# Mutating a minibinder against a TPM domain-containing protein

The target is a TPM domain-containing protein.

Target sequence: MCNEKIDQLVDEIIEAHDRAGFNSIFMVCPDAFGITESELKEAVEQVESVLRTDNSGDEIFSALTACDGGGVFTLSLVNANTILTI

Starting binder: KEIKIDRKELIRTVIALLQYLLNGKISDKKAIKAKAKEELLKAVGEDAEVNEDVEEFVDYLVDQLVEAAERVIKARKNKDPHIIFFPLFLQ

Structure prediction before any mutation:
Amino acid sequence: MCNEKIDQLVDEIIEAHDRAGFNSIFMVCPDAFGITESELKEAVEQVESVLRTDNSGDEIFSALTACDGGGVFTLSLVNANTILTI
Amino acid sequence: KEIKIDRKELIRTVIALLQYLLNGKISDKKAIKAKAKEELLKAVGEDAEVNEDVEEFVDYLVDQLVEAAERVIKARKNKDPHIIFFPLFLQ
């Protein structure tokens, strides 16, 4: 039923990730997207799987954290093997 | 400007600050920015000496963090369906 919404969210996160890179933080309001928390978690797991495939041999993690009583979620896509430079 | 910083601790601190801002109320930006700067410098200082470059980086993060939180609050209030991202580093 909601697979199309999940696929769309996955595509949007991957597109944002392609622009921002790892170690960026994304914020999403699931009710504004018309999805549940469970659907958001499923989309994040799919993004994680794609990134692991594309970055074989790296430690890839996602961190999804509820804020504002579950009205906002923060998503971080982490590659532990990249070095931060400033 | 190659400074090695533990990304997990920095990201965890940023997420905790976002949770604080989004769960509380942004009522005093100066106080909020001062608190955020203190926490971020503490997190960065575990791995690197705090110098002018690190302090400038943290000032950048603080400004971006508060702006991102404000954008999310506004987007949620308006039911605006979009993803707001907060890049921690210039690409």

Every structure and binding effect described here is computed rather than measured.

## Ile3Met

What does methionine do in the binder's first strand?

Prediction: Binding is essentially unchanged, so the starting design remains the incumbent. Both side chains rest against target Ile86, suggesting that either hydrophobic shape serves.

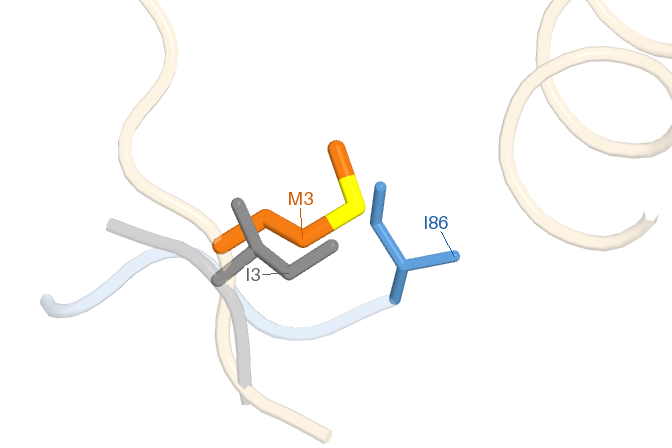
Ile3Met beside target Ile86, with the old side chain gray, the new one orange and target residues blue. Throughout, dashed lines are the polar contacts of just the one model drawn; the text counts only contacts that most of the models share.

## Glu56Ala/Phe85His

How does this pair, in the third helix and second strand, fare?

Prediction: Binding is improved, and the mutant becomes the incumbent. Phe85 lay against target Phe26. Histidine keeps that contact, adds target Ala16 and hydrogen-bonds to target Ser24. Position 56 has no lasting target contact either way, so the polar ring is the likelier cause, though it is not tested alone.

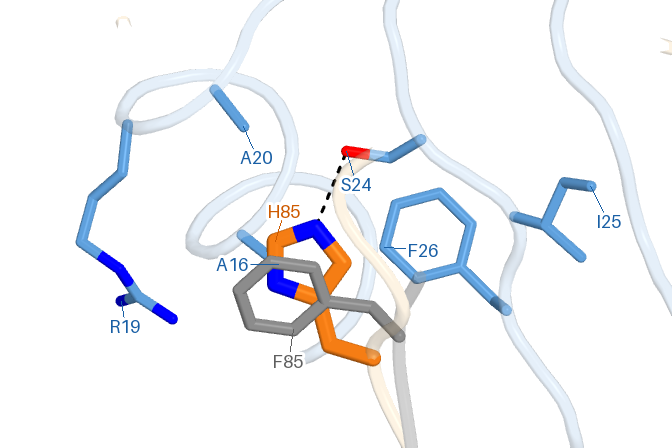
Phe85His with target Ala16, Ser24 and Phe26.

## Arg7Gln/Arg76Thr/Leu88Asn

What follows from replacing two helical arginines and a loop leucine?

Prediction: Binding is reduced, and the mutant is dropped. Gln7 keeps arginine's hydrogen bond to target Asn23 but loses the one to target Thr82. Short, neutral Thr76 gives up a salt bridge to target Asp68. Asn88 trades contact with target Asn23 for backbone hydrogen bonds nearby. Any of these could contribute.

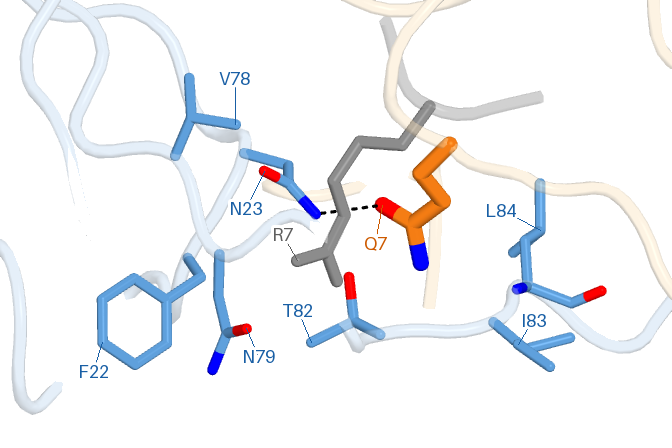
Arg7Gln with target Asn23, Thr82 and Leu84.

## Ala68Ser

Does a hydroxyl matter here in the third helix?

Prediction: Binding stays about the same, and Ala68 is retained. Both small residues only graze target Met27, and serine finds no hydrogen-bond partner on the target.

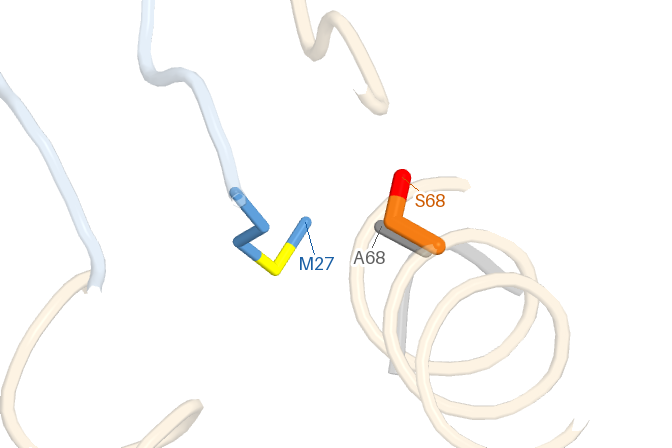
Ala68Ser beside target Met27.

## His82Val

What about valine in the loop before the second strand?

Prediction: This mutation strengthens binding and is carried forward. Histidine hydrogen-bonded to target Glu12, whereas valine merely brushes target Met27, Val28 and Phe33. Farther away, binder Ile3 and Ile5 gain backbone hydrogen bonds to target Leu84 and Thr82. Better strand pairing may help, but the local contacts do not explain the gain.

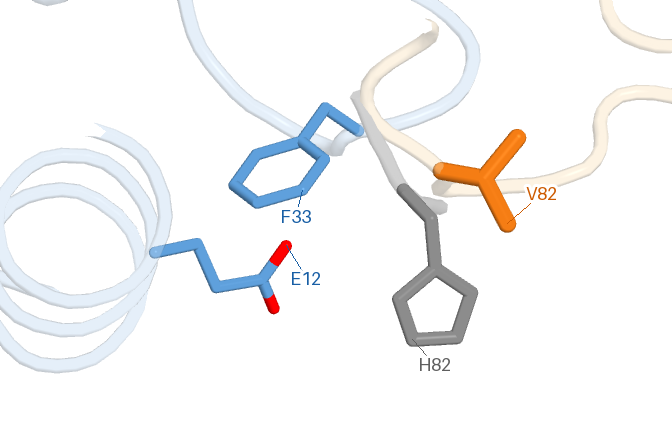
His82Val with target Glu12 and Phe33.

## Glu2Phe/Leu18Gln/Leu88Asp

How do an aromatic near the N-terminus and two polar replacements for leucine fare?

Prediction: Binding is sharply reduced, and the incumbent stays. The mutant cannot be placed on the target with confidence, so its contacts are unknown. Previously, Glu2 touched target Ile83, Leu18 covered target Ile25 and Met27, and Leu88 met target Asn23. Polar glutamine may suit that hydrophobic patch poorly, but the three effects cannot be separated.

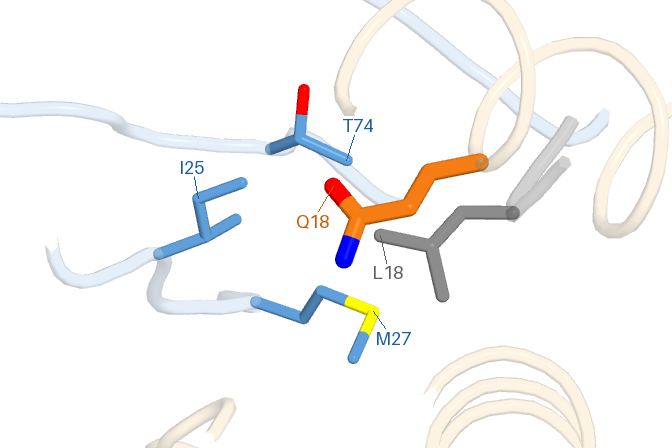
Leu18Gln with target Ile25, Met27 and Thr74.

## Lys1Leu/Val54Phe/His85Leu

What do hydrophobic replacements at the N-terminus, third helix and second strand bring?

Prediction: They weaken binding greatly and are discarded. Leu85 lies against target residues 25 to 27 but cannot make histidine's hydrogen bond to target Ser24. Leu1 loses a backbone hydrogen bond to target Ile86, which Val54 grazed and Phe54 does not steadily reach. The first strand's pairing also changes, so several causes are plausible.

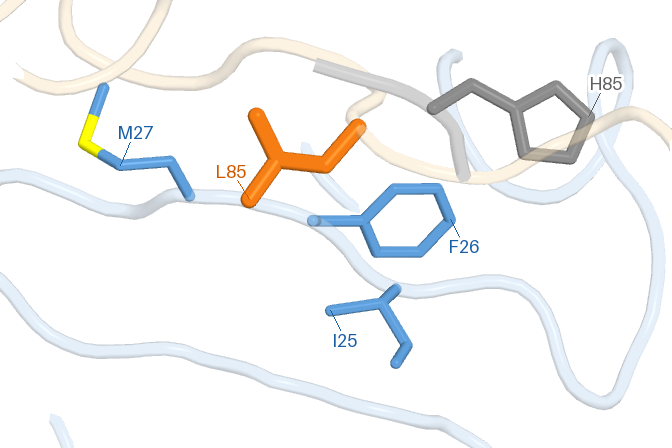
His85Leu with target Ile25, Phe26 and Met27, the old binder overlaid on the new pose.

## Arg7Lys/Asp80Lys/Phe89Leu

What happens with lysines in the first helix and a loop, plus leucine in the tail?

Prediction: Binding is improved, making this the incumbent. Lys7 lacks arginine's hydrogen bond to target Asn79 but bonds to target Asn23 and the backbone of Asn81 and Thr82. The first strand re-pairs, joining binder Ile3 to target Ile86 and binder Ile5 to target Leu84. Position 80 hardly meets the target before or after, and Leu89 keeps target Leu84 while releasing target Asn23. No single mutation can be credited.

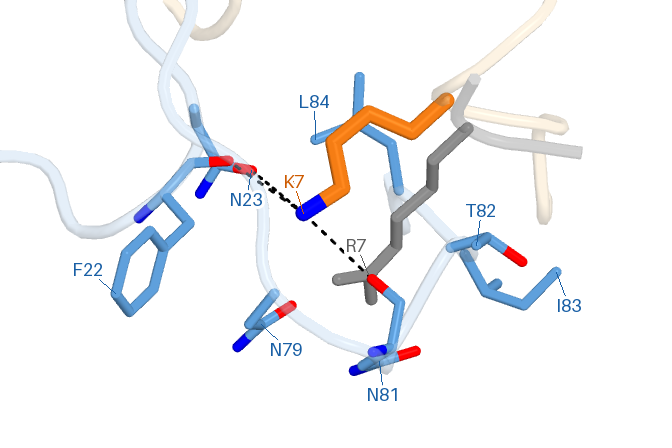
Arg7Lys with target Asn23, Asn79, Asn81 and Thr82.

## Leu22Met

Does a more flexible side chain in the first helix make a difference?

Prediction: Binding is effectively unchanged, and Leu22 stays. Methionine keeps target Val72 and exchanges target Cys67 for Met27, apparently an even trade between nonpolar contacts.

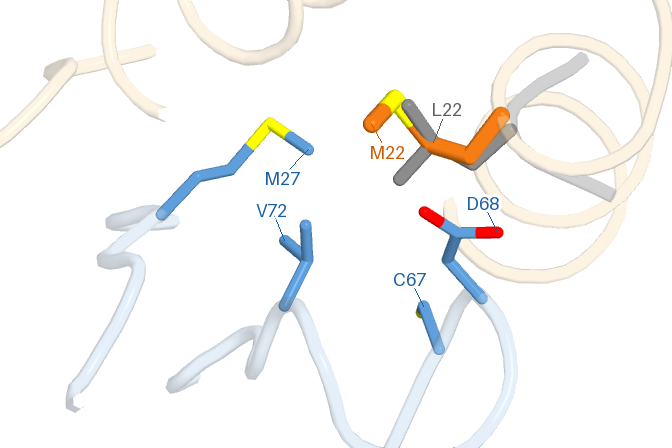
Leu22Met with target Met27, Cys67 and Val72.

## Asn23Gly/Ile84Ala/Phe86Val

What comes of shrinking one first-helix residue and two in the second strand?

Prediction: The trio strengthens binding and joins the incumbent. Ala84 and Val86 preserve their predecessors' packing and backbone hydrogen bonds with target Met27 and Ile25, respectively. Gly23 loses a hydrogen bond to the backbone of target Asp68. The strand pairing apparently needs no bulky side chains, though these contacts leave the gain unexplained.

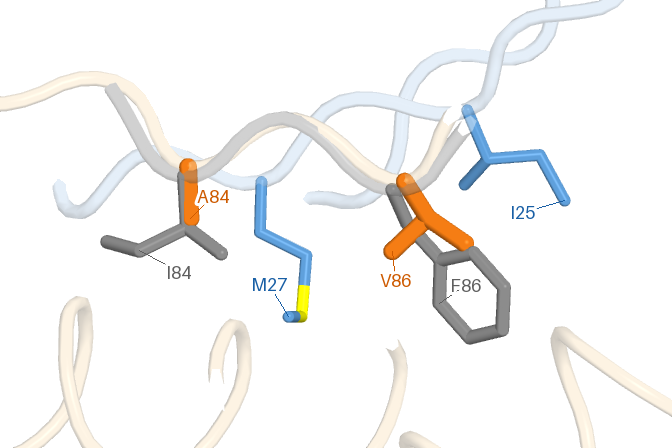
Ile84Ala/Phe86Val with target Ile25 and Met27.

## Tyr20Trp/Phe57Tyr/Val72Ala

How do two aromatic swaps and a smaller residue, all in helices, play out?

Prediction: Binding is about level with the incumbent, which is kept. Neither residue at 20 steadily contacts the target. Tyr57 holds target Ile86 but loses Leu84, and Ala72 holds target Met27 but loses Val28 and Val72. New contacts elsewhere, including binder Leu18 with target Thr74, may compensate.

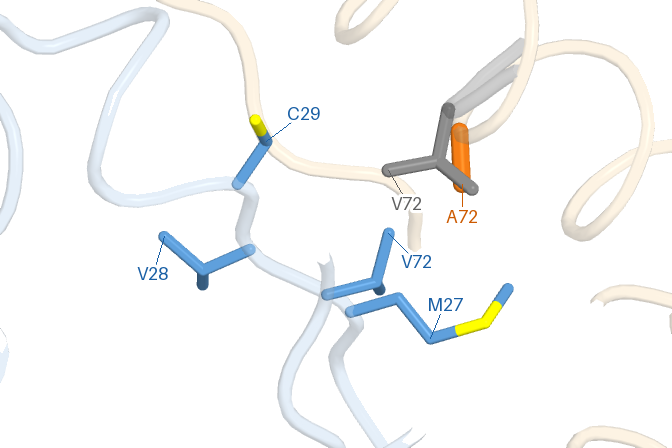
Binder Val72Ala with target Met27, Val28 and Val72.

## Arg76Ala/Ala84Gln/His85Glu

What if a third-helix arginine goes while the second strand gains an amide and an acid?

Prediction: Binding is greatly reduced, and none of these is kept. The binder shifts on the target. Ala76 cannot form the salt bridge to target Asp68, and Glu85 retains target Phe26 but loses Ala16 and Ser24. Gln84 still pairs with target Met27, making the other two mutations the likelier causes.

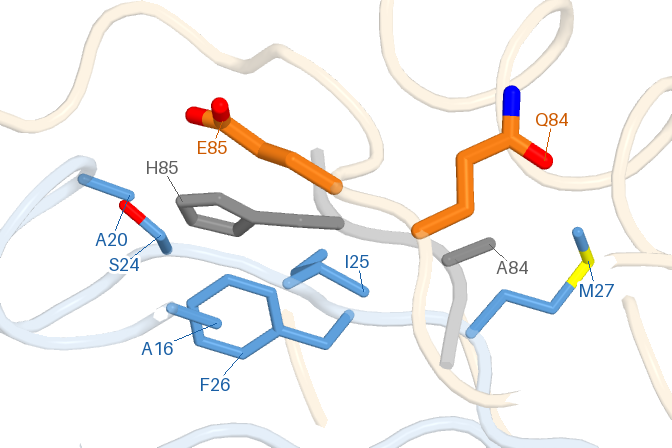
Ala84Gln/His85Glu with target Ala16, Ser24, Phe26 and Met27.

## Phe57Tyr

What does this third-helix mutation do by itself?

Prediction: Binding shows no clear change, so Phe57 remains. Tyrosine again keeps target Ile86 and loses target Leu84, suggesting that the second contact is dispensable.

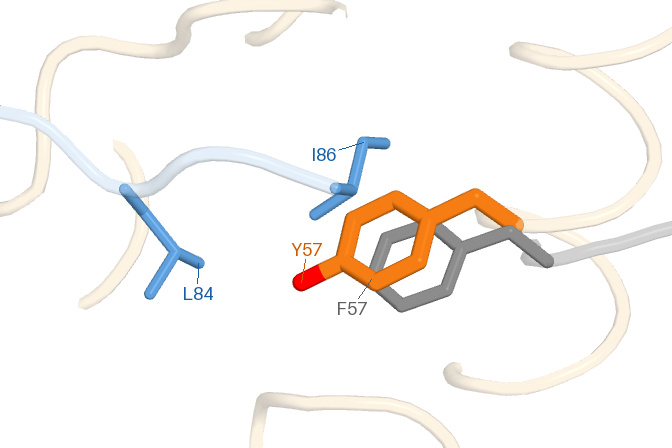
Phe57Tyr with target Leu84 and Ile86.

## Arg76Leu/Lys79Arg/His85Tyr

How does leucine at 76 fare alongside a loop arginine and a larger ring at 85?

Prediction: This mutant weakens binding severely and is set aside. Leu76 still touches target Cys29 but has no charge for target Asp68. Arg79, although positive, does not keep lysine's salt bridge to target Asp31. Tyr85 meets target Ala20 and Phe26 without bonding to Ser24. Three polar links vanish together, probably at a shared cost.

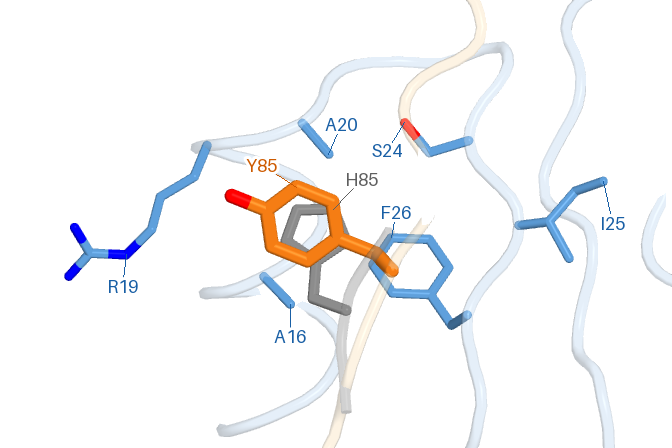
His85Tyr with target Ala16, Ala20, Ser24 and Phe26.

## Ile11Val

Does one methyl group in the first helix matter?

Prediction: Yes, binding is reduced, and Ile11 stays. Isoleucine sits against target Ile25, while valine only skims target Ile25, Ser76 and Val78. The shorter side chain probably leaves this spot underfilled.

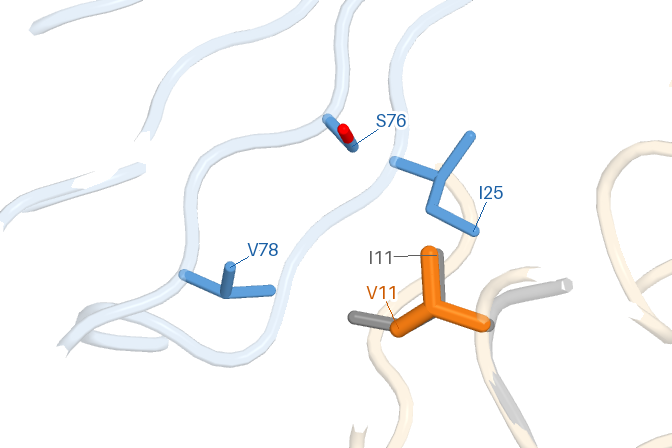
Ile11Val with target Ile25, Ser76 and Val78.

## His85Glu

What does glutamate in the second strand do alone?

Prediction: It weakens binding, so His85 is retained. Glutamate gains a salt bridge to target Arg19 and touches target Ala20 and Phe26, but loses Ala16 and the Ser24 hydrogen bond. The charge pair apparently cannot replace histidine's fit. The drop is smaller than with Arg76Ala/Ala84Gln/His85Glu, suggesting that the companion mutations added to that loss.

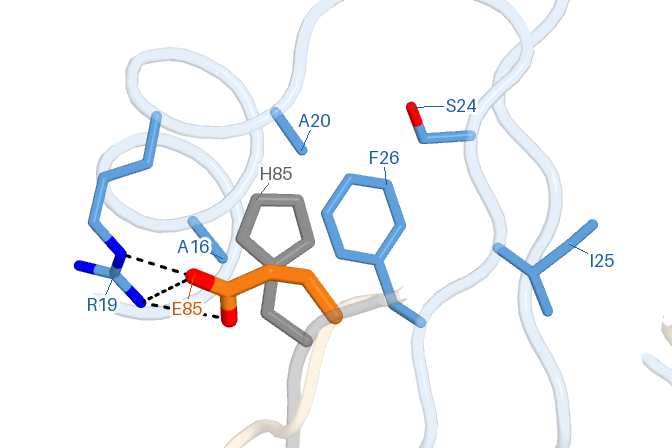
His85Glu with target Ala16, Arg19, Ser24 and Phe26.

## The best design

The best design carries Arg7Lys/Asn23Gly/Glu56Ala/Asp80Lys/His82Val/Ile84Ala/Phe85His/Phe86Val/Phe89Leu. Its predicted binding is greatly improved over the start, and its interface is modelled with confidence.

Final sequence: KEIKIDKKELIRTVIALLQYLLGGKISDKKAIKAKAKEELLKAVGEDAEVNEDVEAFVDYLVDQLVEAAERVIKARKNKKPVIAHVPLLLQ

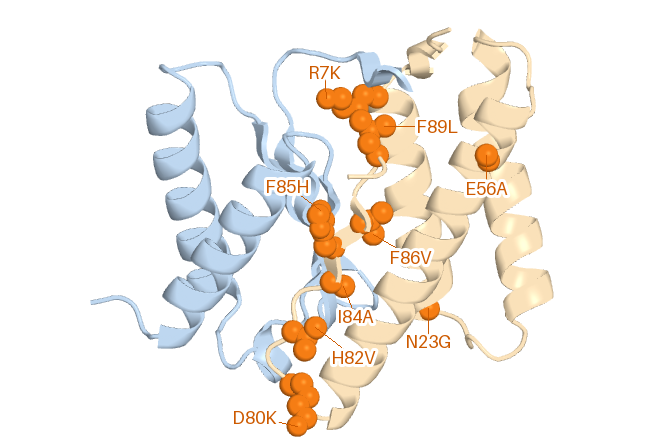
The final complex, with the target pale blue, the binder pale orange and side chains that differ from the start as orange spheres.

## What this target wants

The predictions favor a binder that pairs backbones with two target strands: binder positions 3 and 5 with target Ile86 and Leu84, and binder 84 and 86 with target Met27 and Ile25. Small nonpolar side chains suffice at 84 and 86.

They also favor hydrophobic cover for target Ile25 and Met27, supplied by binder Ile11, Val14, Leu18 and Leu22. Methionine is tolerated at 3 and 22, and tyrosine at 57. Valine is preferred to histidine at binder 82.

Among polar contacts, the favored design has His85 bonding to target Ser24 while lying against target Phe26, Lys7 reaching target Asn23 and Asn81, and Arg76 and Lys79 pairing with target Asp68 and Asp31.

The clearest changes to avoid are Ile11Val and His85Glu, each predicted to weaken binding alone. Leucine or tyrosine at 85, neutral residues at 76 and glutamine at 18 also look unfavorable, though they appear only alongside other mutations.